Substitution variants of a nanobody modelled against RsfS

The target was ribosomal silencing factor RsfS from Bacteroidota.

Target sequence: MTKKTVSTDTLLSAILHELSQIKARDIVLMDLRGIESAVCSYFVVCTGNSSTHVHSIAGQVEKQVSRTTGERPWHVEGADNAQWVLMDYADIVVHVFQEATRQFYDLESLWGDAKITRIEEEA

Starting nanobody sequence (numbered sequentially, not by an antibody scheme): DVQLQASGGGSVQAGGSLRLSCVASQNISKFIAIGWYRQVPGSQRERVALIRRDRIYYAGSVEGRFTISRDNAKNSIYLQMNNLKPEDSAVYYCRAYTRADYWGQGTQVTVSS

This is the structural model for those sequences.
């Protein structure tokens, strides 16, 4: 249970909606609740096409999720160079990568005990 | 890459105190989670204390006896352990997380009755 103004499910749905709207690619939901060492309940991982797109994804998510839910990230890291942006929504941590950086760090393998849901791309 | 160096472990009689220290090779102000964990052989590491931005969480077994703190200027994380009990004996690990997960090498705490 989080101490947010909205439920974790509502916040998660808002984040996933905004990622789809701005055409983030390869969106993956990682459920970490079964992992003792996890710092949060969920990672949301996605890819932008360029540093400009990664930066836009992070900015748009922050703006629109705040508008629709009132939730803002506690911390944002990596937006300067936009190779890997982390957005800390307490119970949910969003990771926005460029493709090469995502493949290099490979969070899905690092947190291999997570339950993975792949979010289909929509037009 | 971040390196974490834990120290301050040792042997102490029940009821005693120890202060663990963990020095990071980089600025710790950027981490989203900083904490101490402990492990007894044959068991999983268990969370002892965690700082998540402006909130602090303690395991129920150490509540009121242990205090986690940080000193950003010294890149250090501390665990003050008071009124120690034999069941507190374990290897204690500091941890820092942001985009990657960093663990110290551990420091042994042994509490004799």
């Amino acid at each position: 249970m989080t101490k947010k103004t909205v439920s974790t499910d509502t916040l998660l749905s808002a984040i996933l909606h905004e990622l789809s709207q701005i055409k983030a690619r390869d969106i993956v939901l990682m459920d970490l609740r079964g992992i003792e060492s996890a710092v949060c309940s969920y990672f949301v991982v996605c890819t932008g096409n360029s540093s400009t797109h990664v930066h836009s994804i992070a900015g748009q998510v922050e703006k629109q999720v705040s508008r629709t839910t009132g939730e803002r990230p506690w911390h944002v890291e990596g937006a300067d160079n936009a190779q890997w942006v982390l957005m800390d929504y307490a119970d949910i941590v969003v990771h926005v990568f460029q493709e090469a950086t995502r493949q290099f760090y490979d969070l899905e393998s690092l947190w291999g005990d997570a339950k993975i849901t792949r979010i289909e791309e929509e037009a | 890459d971040v390196q974490l160096q834990a120290s301050g472990g040792g042997s102490v009689q029940a009821g005693g105190s120890l202060r663990l220290s963990c020095v990071a090779s980089q600025n710790i102000s950027k981490f989203i989670a900083i904490g101490w964990y402990r492990q007894v052989p044959g068991s999983q590491r268990e969370r002892v204390a965690l700082i998540r931005r402006d909130r602090i969480y303690y395991a129920g077994s150490v509540e009121g006896r242990f205090t986690i703190s940080r000193d950003n200027a010294k890149n250090s994380i501390y665990l003050q352990m008071n009124n120690l009990k034999p069941e507190d004996s374990a290897v204690y690990y500091c941890r820092a997380y942001t985009r990657a997960d960093y663990w110290g090498q551990g420091t042994q705490v042994t509490v004799s009755s």

All structures and changes in binding were computational predictions, and none was checked by experiment.

(1) The starting nanobody, as the parent sequence, received R99→L and A100→L in CDR3. R99 had packed against target E77, W84 and L86, forming a salt bridge to E77 and a hydrogen bond to the W84 backbone; A100 had no stable contact. Predicted binding was greatly reduced, and neither substitution was kept. No reliable pose emerged, plausibly because leucine could make neither polar interaction of R99, although the two changes were not separated.

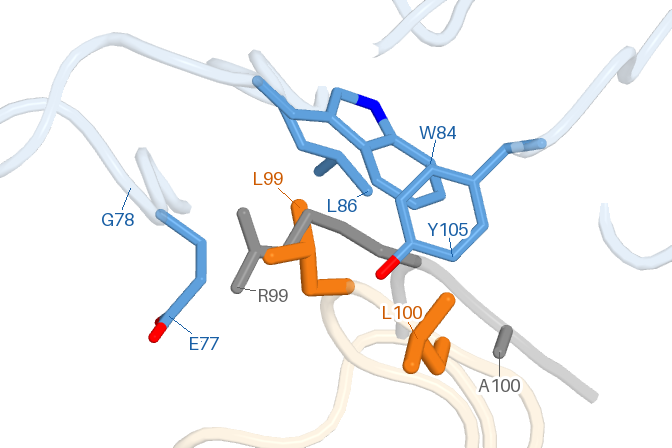
R99→L and A100→L near target E77, W84, L86 and Y105, with old side chains in gray, new ones in orange and target residues in blue. The close-ups each come from a single predicted structure, whose polar contacts are dashed; the description keeps to bonds found in a majority of the models.

(2) K30→Y in CDR1 was combined with R99→H. K30 had only grazed target H75 and E77, whereas R99 had paired with E77. The variant was predicted to weaken binding severely and was dropped. Its position on the target was uncertain. Histidine is shorter than arginine and mostly uncharged, so it probably could not sustain the salt bridge.

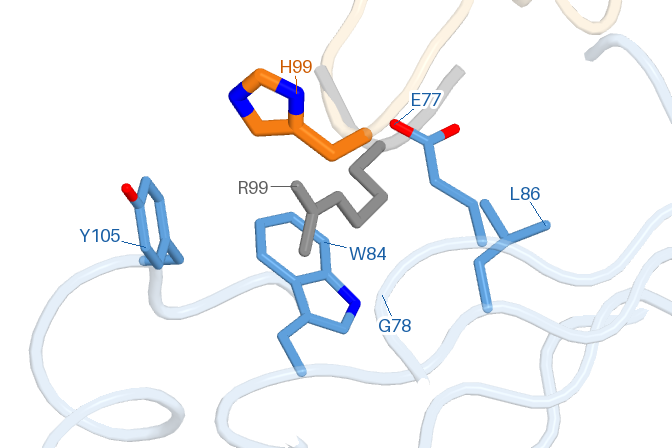
R99→H, overlaid on the parent pose, with target E77, W84 and L86.

(3) T98→G and R99→L replaced two neighbours that both engaged target E77, through a hydrogen bond and a salt bridge respectively. Predicted binding fell sharply, and the parent sequence was retained. The complex could not be modelled with confidence. E77 would have lost both partners, and glycine may also have loosened CDR3.

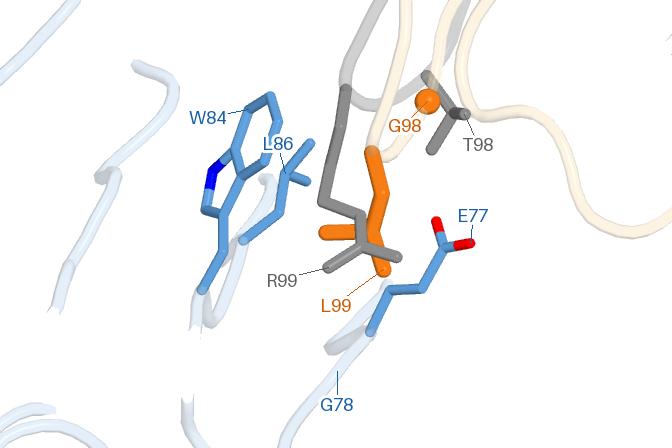
T98→G and R99→L beside target E77, G78, W84 and L86.

(4) R52→M and R55→T were made in CDR2. R52 had formed a salt bridge with target D88, hydrogen-bonded to the backbone of V39 and A90, and rested against A90; R55 had no persistent partner. The pair greatly reduced predicted binding and was discarded. No dependable pose was obtained. Methionine is long and flexible but lacks arginine's charge and hydrogen-bond donors, a likely source of the loss.

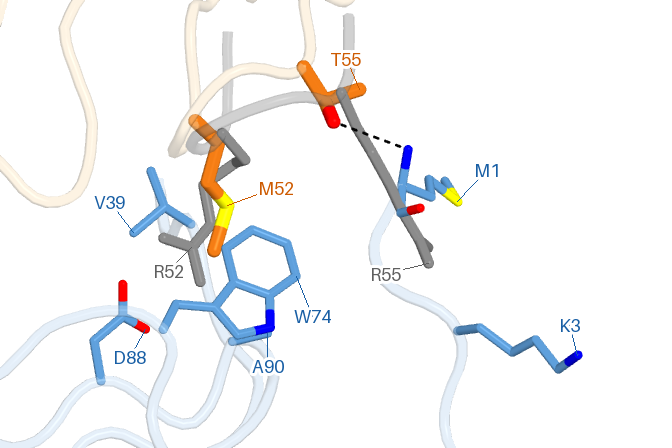
R52→M and R55→T with target V39, W74, D88 and A90.

(5) This variant carried A33→F in CDR1 and R53→L in CDR2. A33 had lain against target V39, and R53 against target W74. Predicted binding was much weaker, so the parent sequence stood. The new contacts could not be assigned. A phenyl ring may not have fitted where a methyl group had sat, though this variant alone could not distinguish the two substitutions.

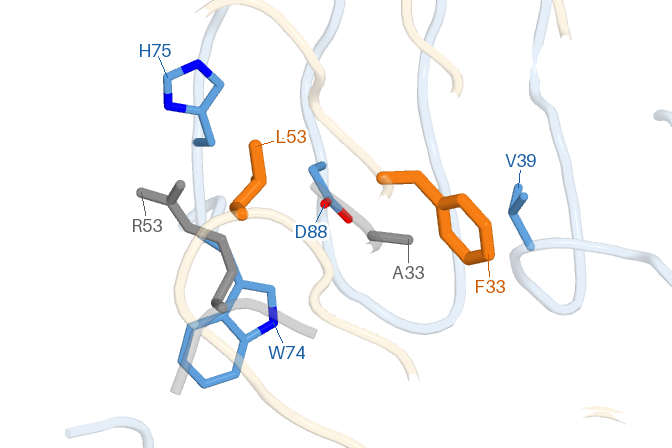
A33→F and R53→L near target V39, W74, H75 and D88.

(6) A33→Y was paired with R55→Q, changing the alanine beside target V39 and an arginine without lasting contacts. The combination was predicted to weaken binding greatly and was not kept. Again the nanobody could not be placed reliably. Two aromatic replacements with different accompanying changes now suggested limited room at binder position 33.

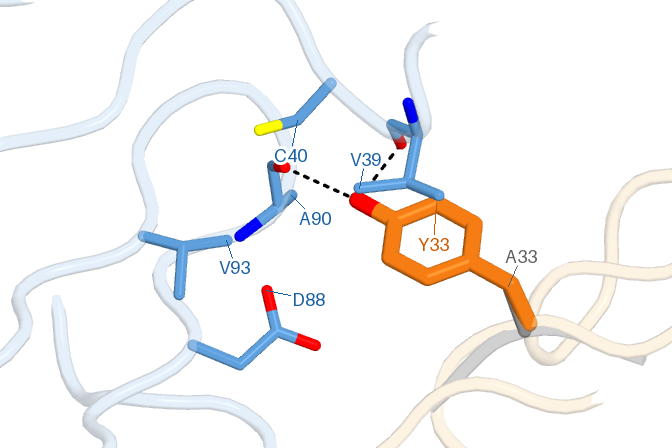
A33→Y among target V39, C40, D88, A90 and V93.

(7) R55→A was introduced with R95→V in CDR3. Of the two arginines, only R95 had consistently engaged the target, by a hydrogen bond to the backbone of S37. Predicted binding was far lower, and the variant was set aside. Its pose was unresolved, possibly because the short, nonpolar valine side chain could not bond to that target loop.

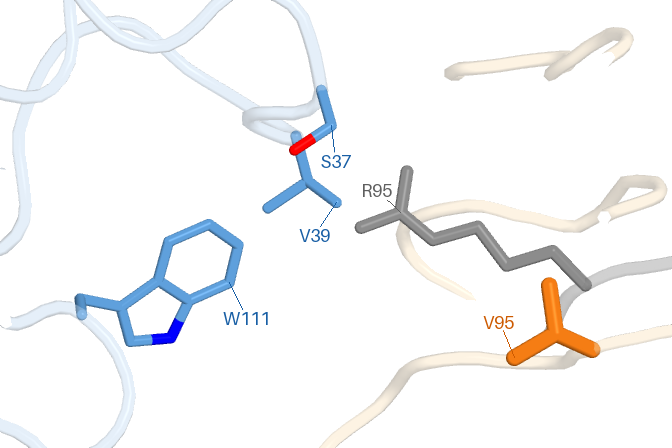
R95→V with target S37, V39 and W111.

(8) R55→L and R95→W placed larger hydrophobic residues at the same positions, again replacing the donor to target S37. They greatly reduced predicted binding and were not carried forward. No trustworthy arrangement of the complex was found. Tryptophan can donate a hydrogen bond, but its rigid ring probably could not present it where arginine had.

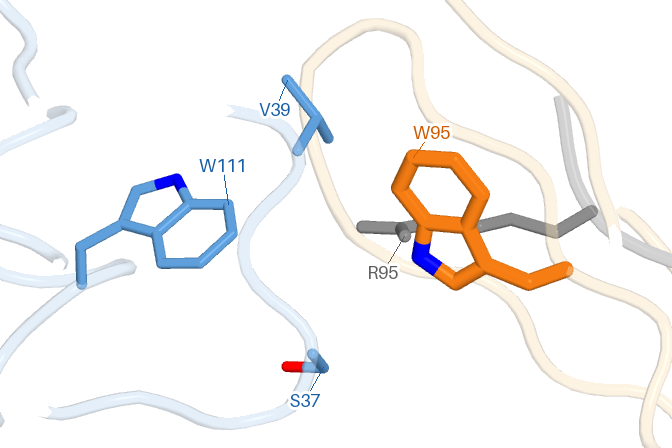
R95→W beside target S37, V39 and W111.

(9) R55→D and R95→Y exchanged the unengaged CDR2 arginine for an acid and the partner of target S37 for a phenol. Predicted binding dropped steeply, leaving the parent sequence in place. The binding mode was uncertain, but the result suggested that a hydroxyl group could not stand in for the guanidinium group of R95.

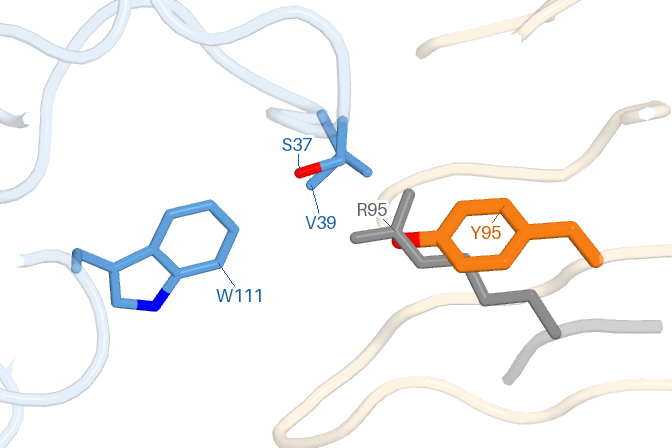
R95→Y near target S37, V39 and W111.

(10) T98→S and R99→P altered the CDR3 segment that met target E77, W84 and L86. This variant was predicted to weaken binding severely and was rejected. It yielded no reliable contacts. Serine preserved a hydroxyl group, but proline removed the positive charge and may have distorted the loop backbone.

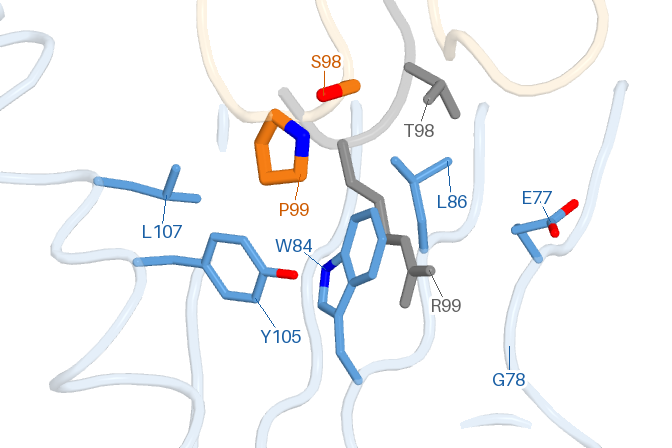
T98→S and R99→P with target E77, W84, L86 and Y105.

(11) T98→S was next combined with R99→L, again changing both CDR3 partners of target E77. Predicted binding was greatly reduced, and both substitutions were dropped. The pose remained undefined. Because this loss occurred without glycine or proline, the missing arginine seemed a simpler explanation than an altered backbone.

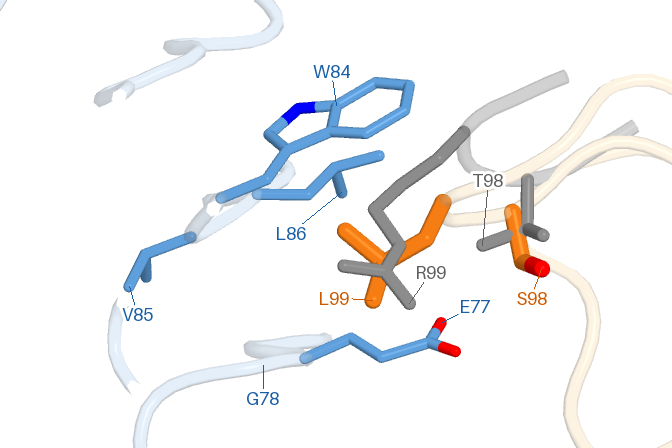
T98→S and R99→L near target E77, W84, V85 and L86.

(12) R55→Y accompanied R99→I. R55 had lacked a regular contact, while R99 had spanned target E77, W84 and L86. The variant showed much poorer predicted binding and was not retained. It could not be positioned confidently. As with leucine, a purely hydrophobic side chain at binder position 99 appeared insufficient at a site that included an acidic residue.

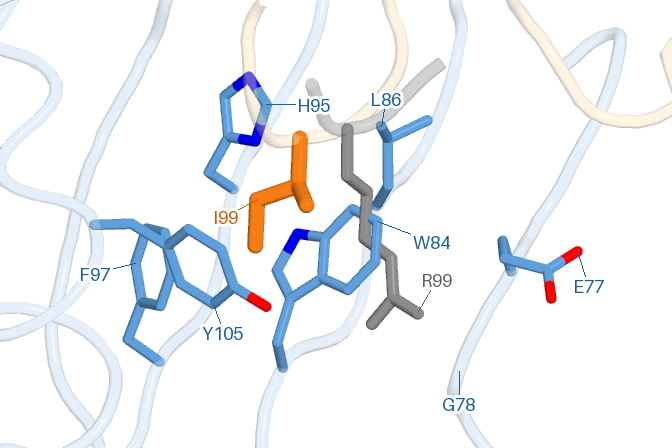
R99→I among target E77, W84, L86 and Y105.

(13) R95→I and D101→S were both made in CDR3. R95 had bonded to the target S37 backbone, and D101 had no stable target contact. Together they were predicted to weaken binding greatly, and the parent sequence was kept. No credible pose resulted. Isoleucine could not supply the hydrogen bond, although an effect of losing D101 on loop shape was also possible.

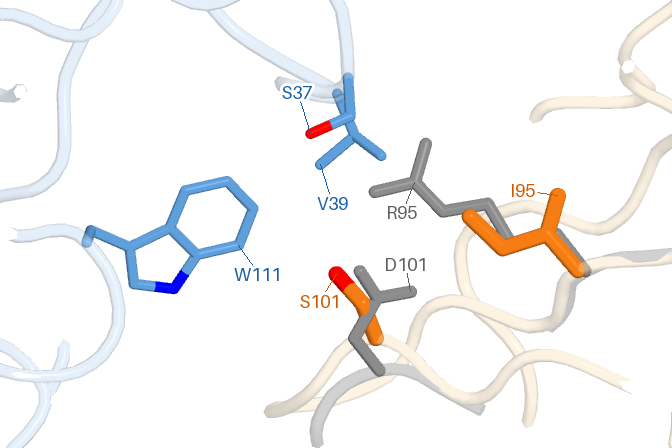
R95→I and D101→S, overlaid on the parent pose, with target S37, V39 and W111.

(14) R95→K kept a positive charge at the position facing target S37, while D101→L replaced the unengaged aspartate. Predicted binding was sharply reduced, and the variant was discarded. Its contacts could not be established. Charge alone may not have replaced arginine's reach and hydrogen-bond geometry, but the accompanying leucine left this uncertain.

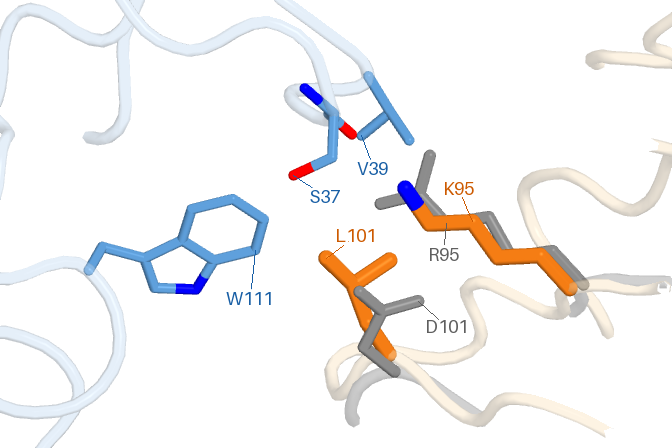
R95→K and D101→L, overlaid on the parent pose, with target S37, V39 and W111.

(15) Y97→W and A100→L enlarged two CDR3 side chains. Y97 had touched only target V39, and A100 had made no consistent contact. Predicted binding was improved, and this variant became the parent sequence. W97 packed against target V39, F43, L86 and V93, while L100 reached target W84 and Y105. Elsewhere, binder Y37 met target S37, and binder R53 gained a hydrogen bond to the target W74 backbone. Fuller coverage of this hydrophobic surface probably explained the gain, which could not be credited to either substitution alone. A100→L had also been present in variant 1, pointing to R99→L as the likelier cause of that loss.

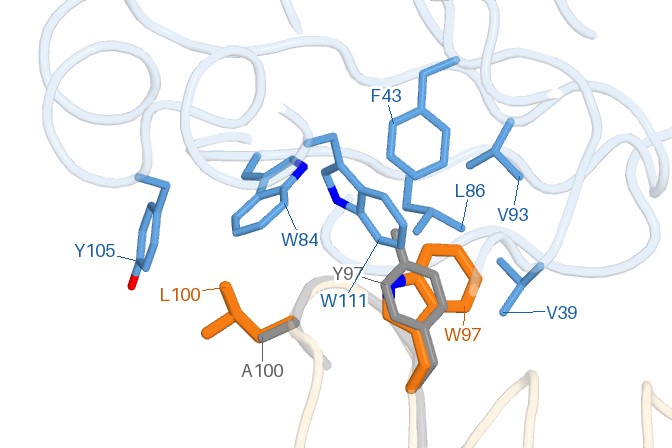
Y97→W and A100→L with target V39, F43, W84, L86, V93 and Y105.

(16) I34→V and R53→L were added to the new parent sequence. I34, in CDR1, had no lasting target contact; R53 had rested on target W74 and bonded to its backbone. The pair was predicted to strengthen binding, and both substitutions joined the parent sequence. L53 gave up the hydrogen bond but packed against target W74, D88 and A90, and binder D54 also came against W74. The compact leucine may have fitted better beside the indole ring. V34 remained without stable contacts, so any contribution from it was unexplained. The result also implicated A33→F, rather than R53→L, in variant 5.

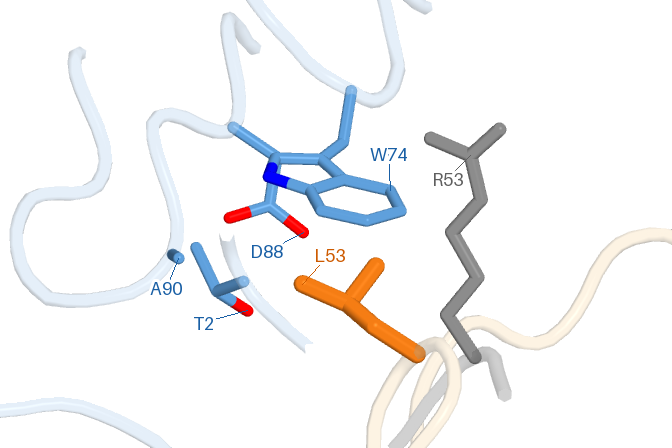
R53→L near target W74, D88 and A90.

(17) L53→R and R99→L were made together. L53 had contacted target W74, D88 and A90, and R99 had retained its interactions with target E77, W84 and L86. Predicted binding was greatly reduced, and variant 16 remained the parent sequence. No reliable complex was obtained. The reversion may have contributed, but the result matched every earlier replacement of R99 and suggested that W97 and L100 could not compensate for its absence.

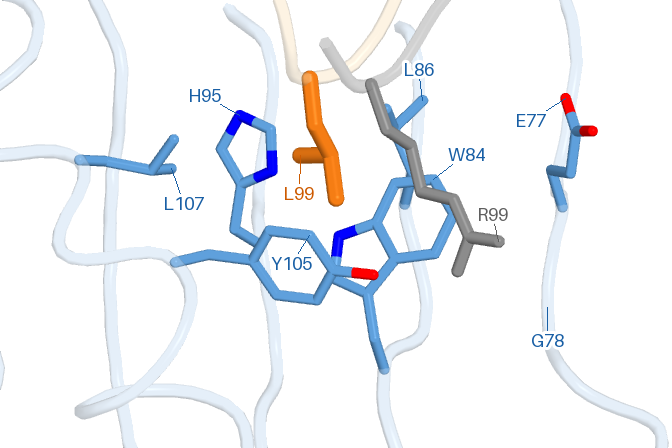
R99→L beside target E77, W84, L86 and Y105.

(18) R52→Y was combined with W97→I. R52 had linked target D88 with the backbone of V39 and A90, while W97 had covered target V39, F43, L86 and V93. The variant was predicted to weaken binding severely and was dropped. Its placement was uncertain. Tyrosine could not form the salt bridge and isoleucine offered less packing surface, so either or both may have been responsible.

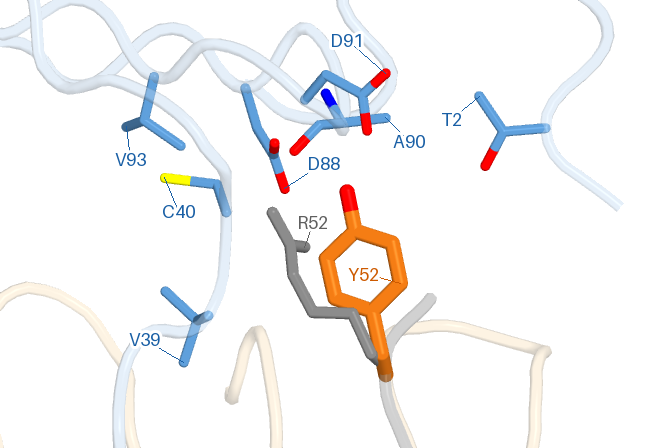
R52→Y, overlaid on the parent pose, with target V39, D88, A90 and V93.

(19) L53→R was paired with R55→K. L53 had sat against target W74, D88 and A90, whereas R55 still had no regular partner. Predicted binding was reduced, though less drastically than in the other losses, and the parent sequence was retained. R53 packed against target W74 and regained the backbone hydrogen bond, but did not contact D88 or A90, and binder D54 lost its contact with W74. K55 made no stable contact. Together with variant 16, this suggested that broader packing at binder position 53 outweighed the hydrogen bond.

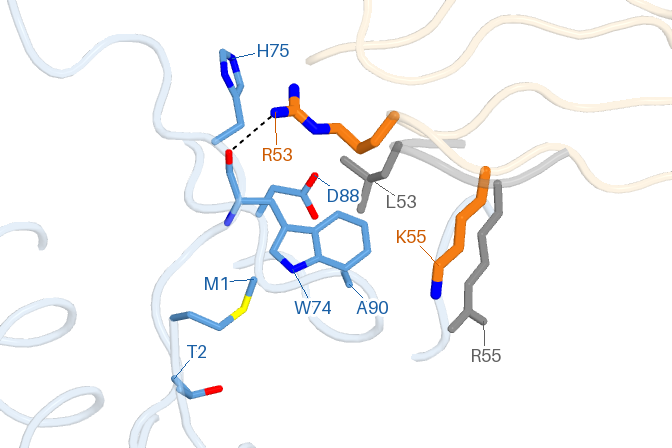
L53→R and R55→K with target W74, H75, D88 and A90.

Variant 16 ranked highest overall. It carried I34→V, R53→L, Y97→W and A100→L, its interface was modelled with confidence, and its predicted binding was greatly improved over that of the starting nanobody.

Final sequence: DVQLQASGGGSVQAGGSLRLSCVASQNISKFIAVGWYRQVPGSQRERVALIRLDRIYYAGSVEGRFTISRDNAKNSIYLQMNNLKPEDSAVYYCRAWTRLDYWGQGTQVTVSS

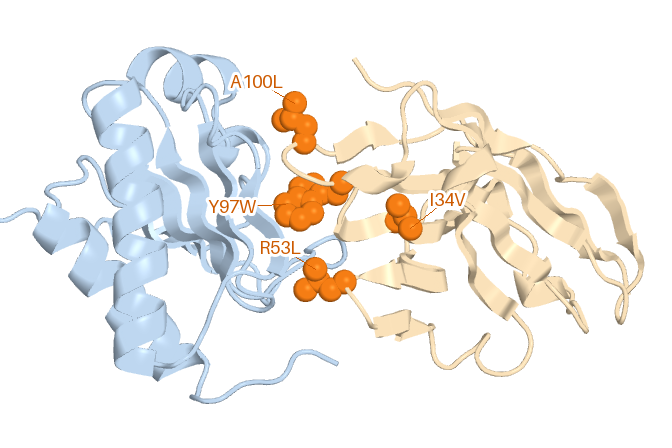
The final complex, with the target in pale blue, the nanobody in pale orange and the side chains that differ from the start as orange spheres.

Overall, the predictions favored a binder with three arginines as polar anchors: R52 for target D88 and the V39 and A90 backbone, R95 for the target S37 backbone, and R99 for target E77 and the W84 backbone, supported by the hydrogen bond from binder T98 to E77. Every variant lacking one of these arginines had far weaker predicted binding, although each also carried a second substitution.

Around these anchors, the predictions favored hydrophobic side chains sized to their sites. These were a large aromatic at binder position 97 for target V39, F43, L86 and V93, leucine at 100 for target W84 and Y105, leucine at 53 beside target W74, and a small residue at 33 against target V39. Binder I32, which was never varied, added packing against target H75, L86 and D88, while binder positions 34, 55 and 101 showed no separable preference. The changes to avoid were an aromatic ring at position 33 and the exchange of an anchoring arginine for a hydrophobic residue or, less certainly, for lysine or histidine.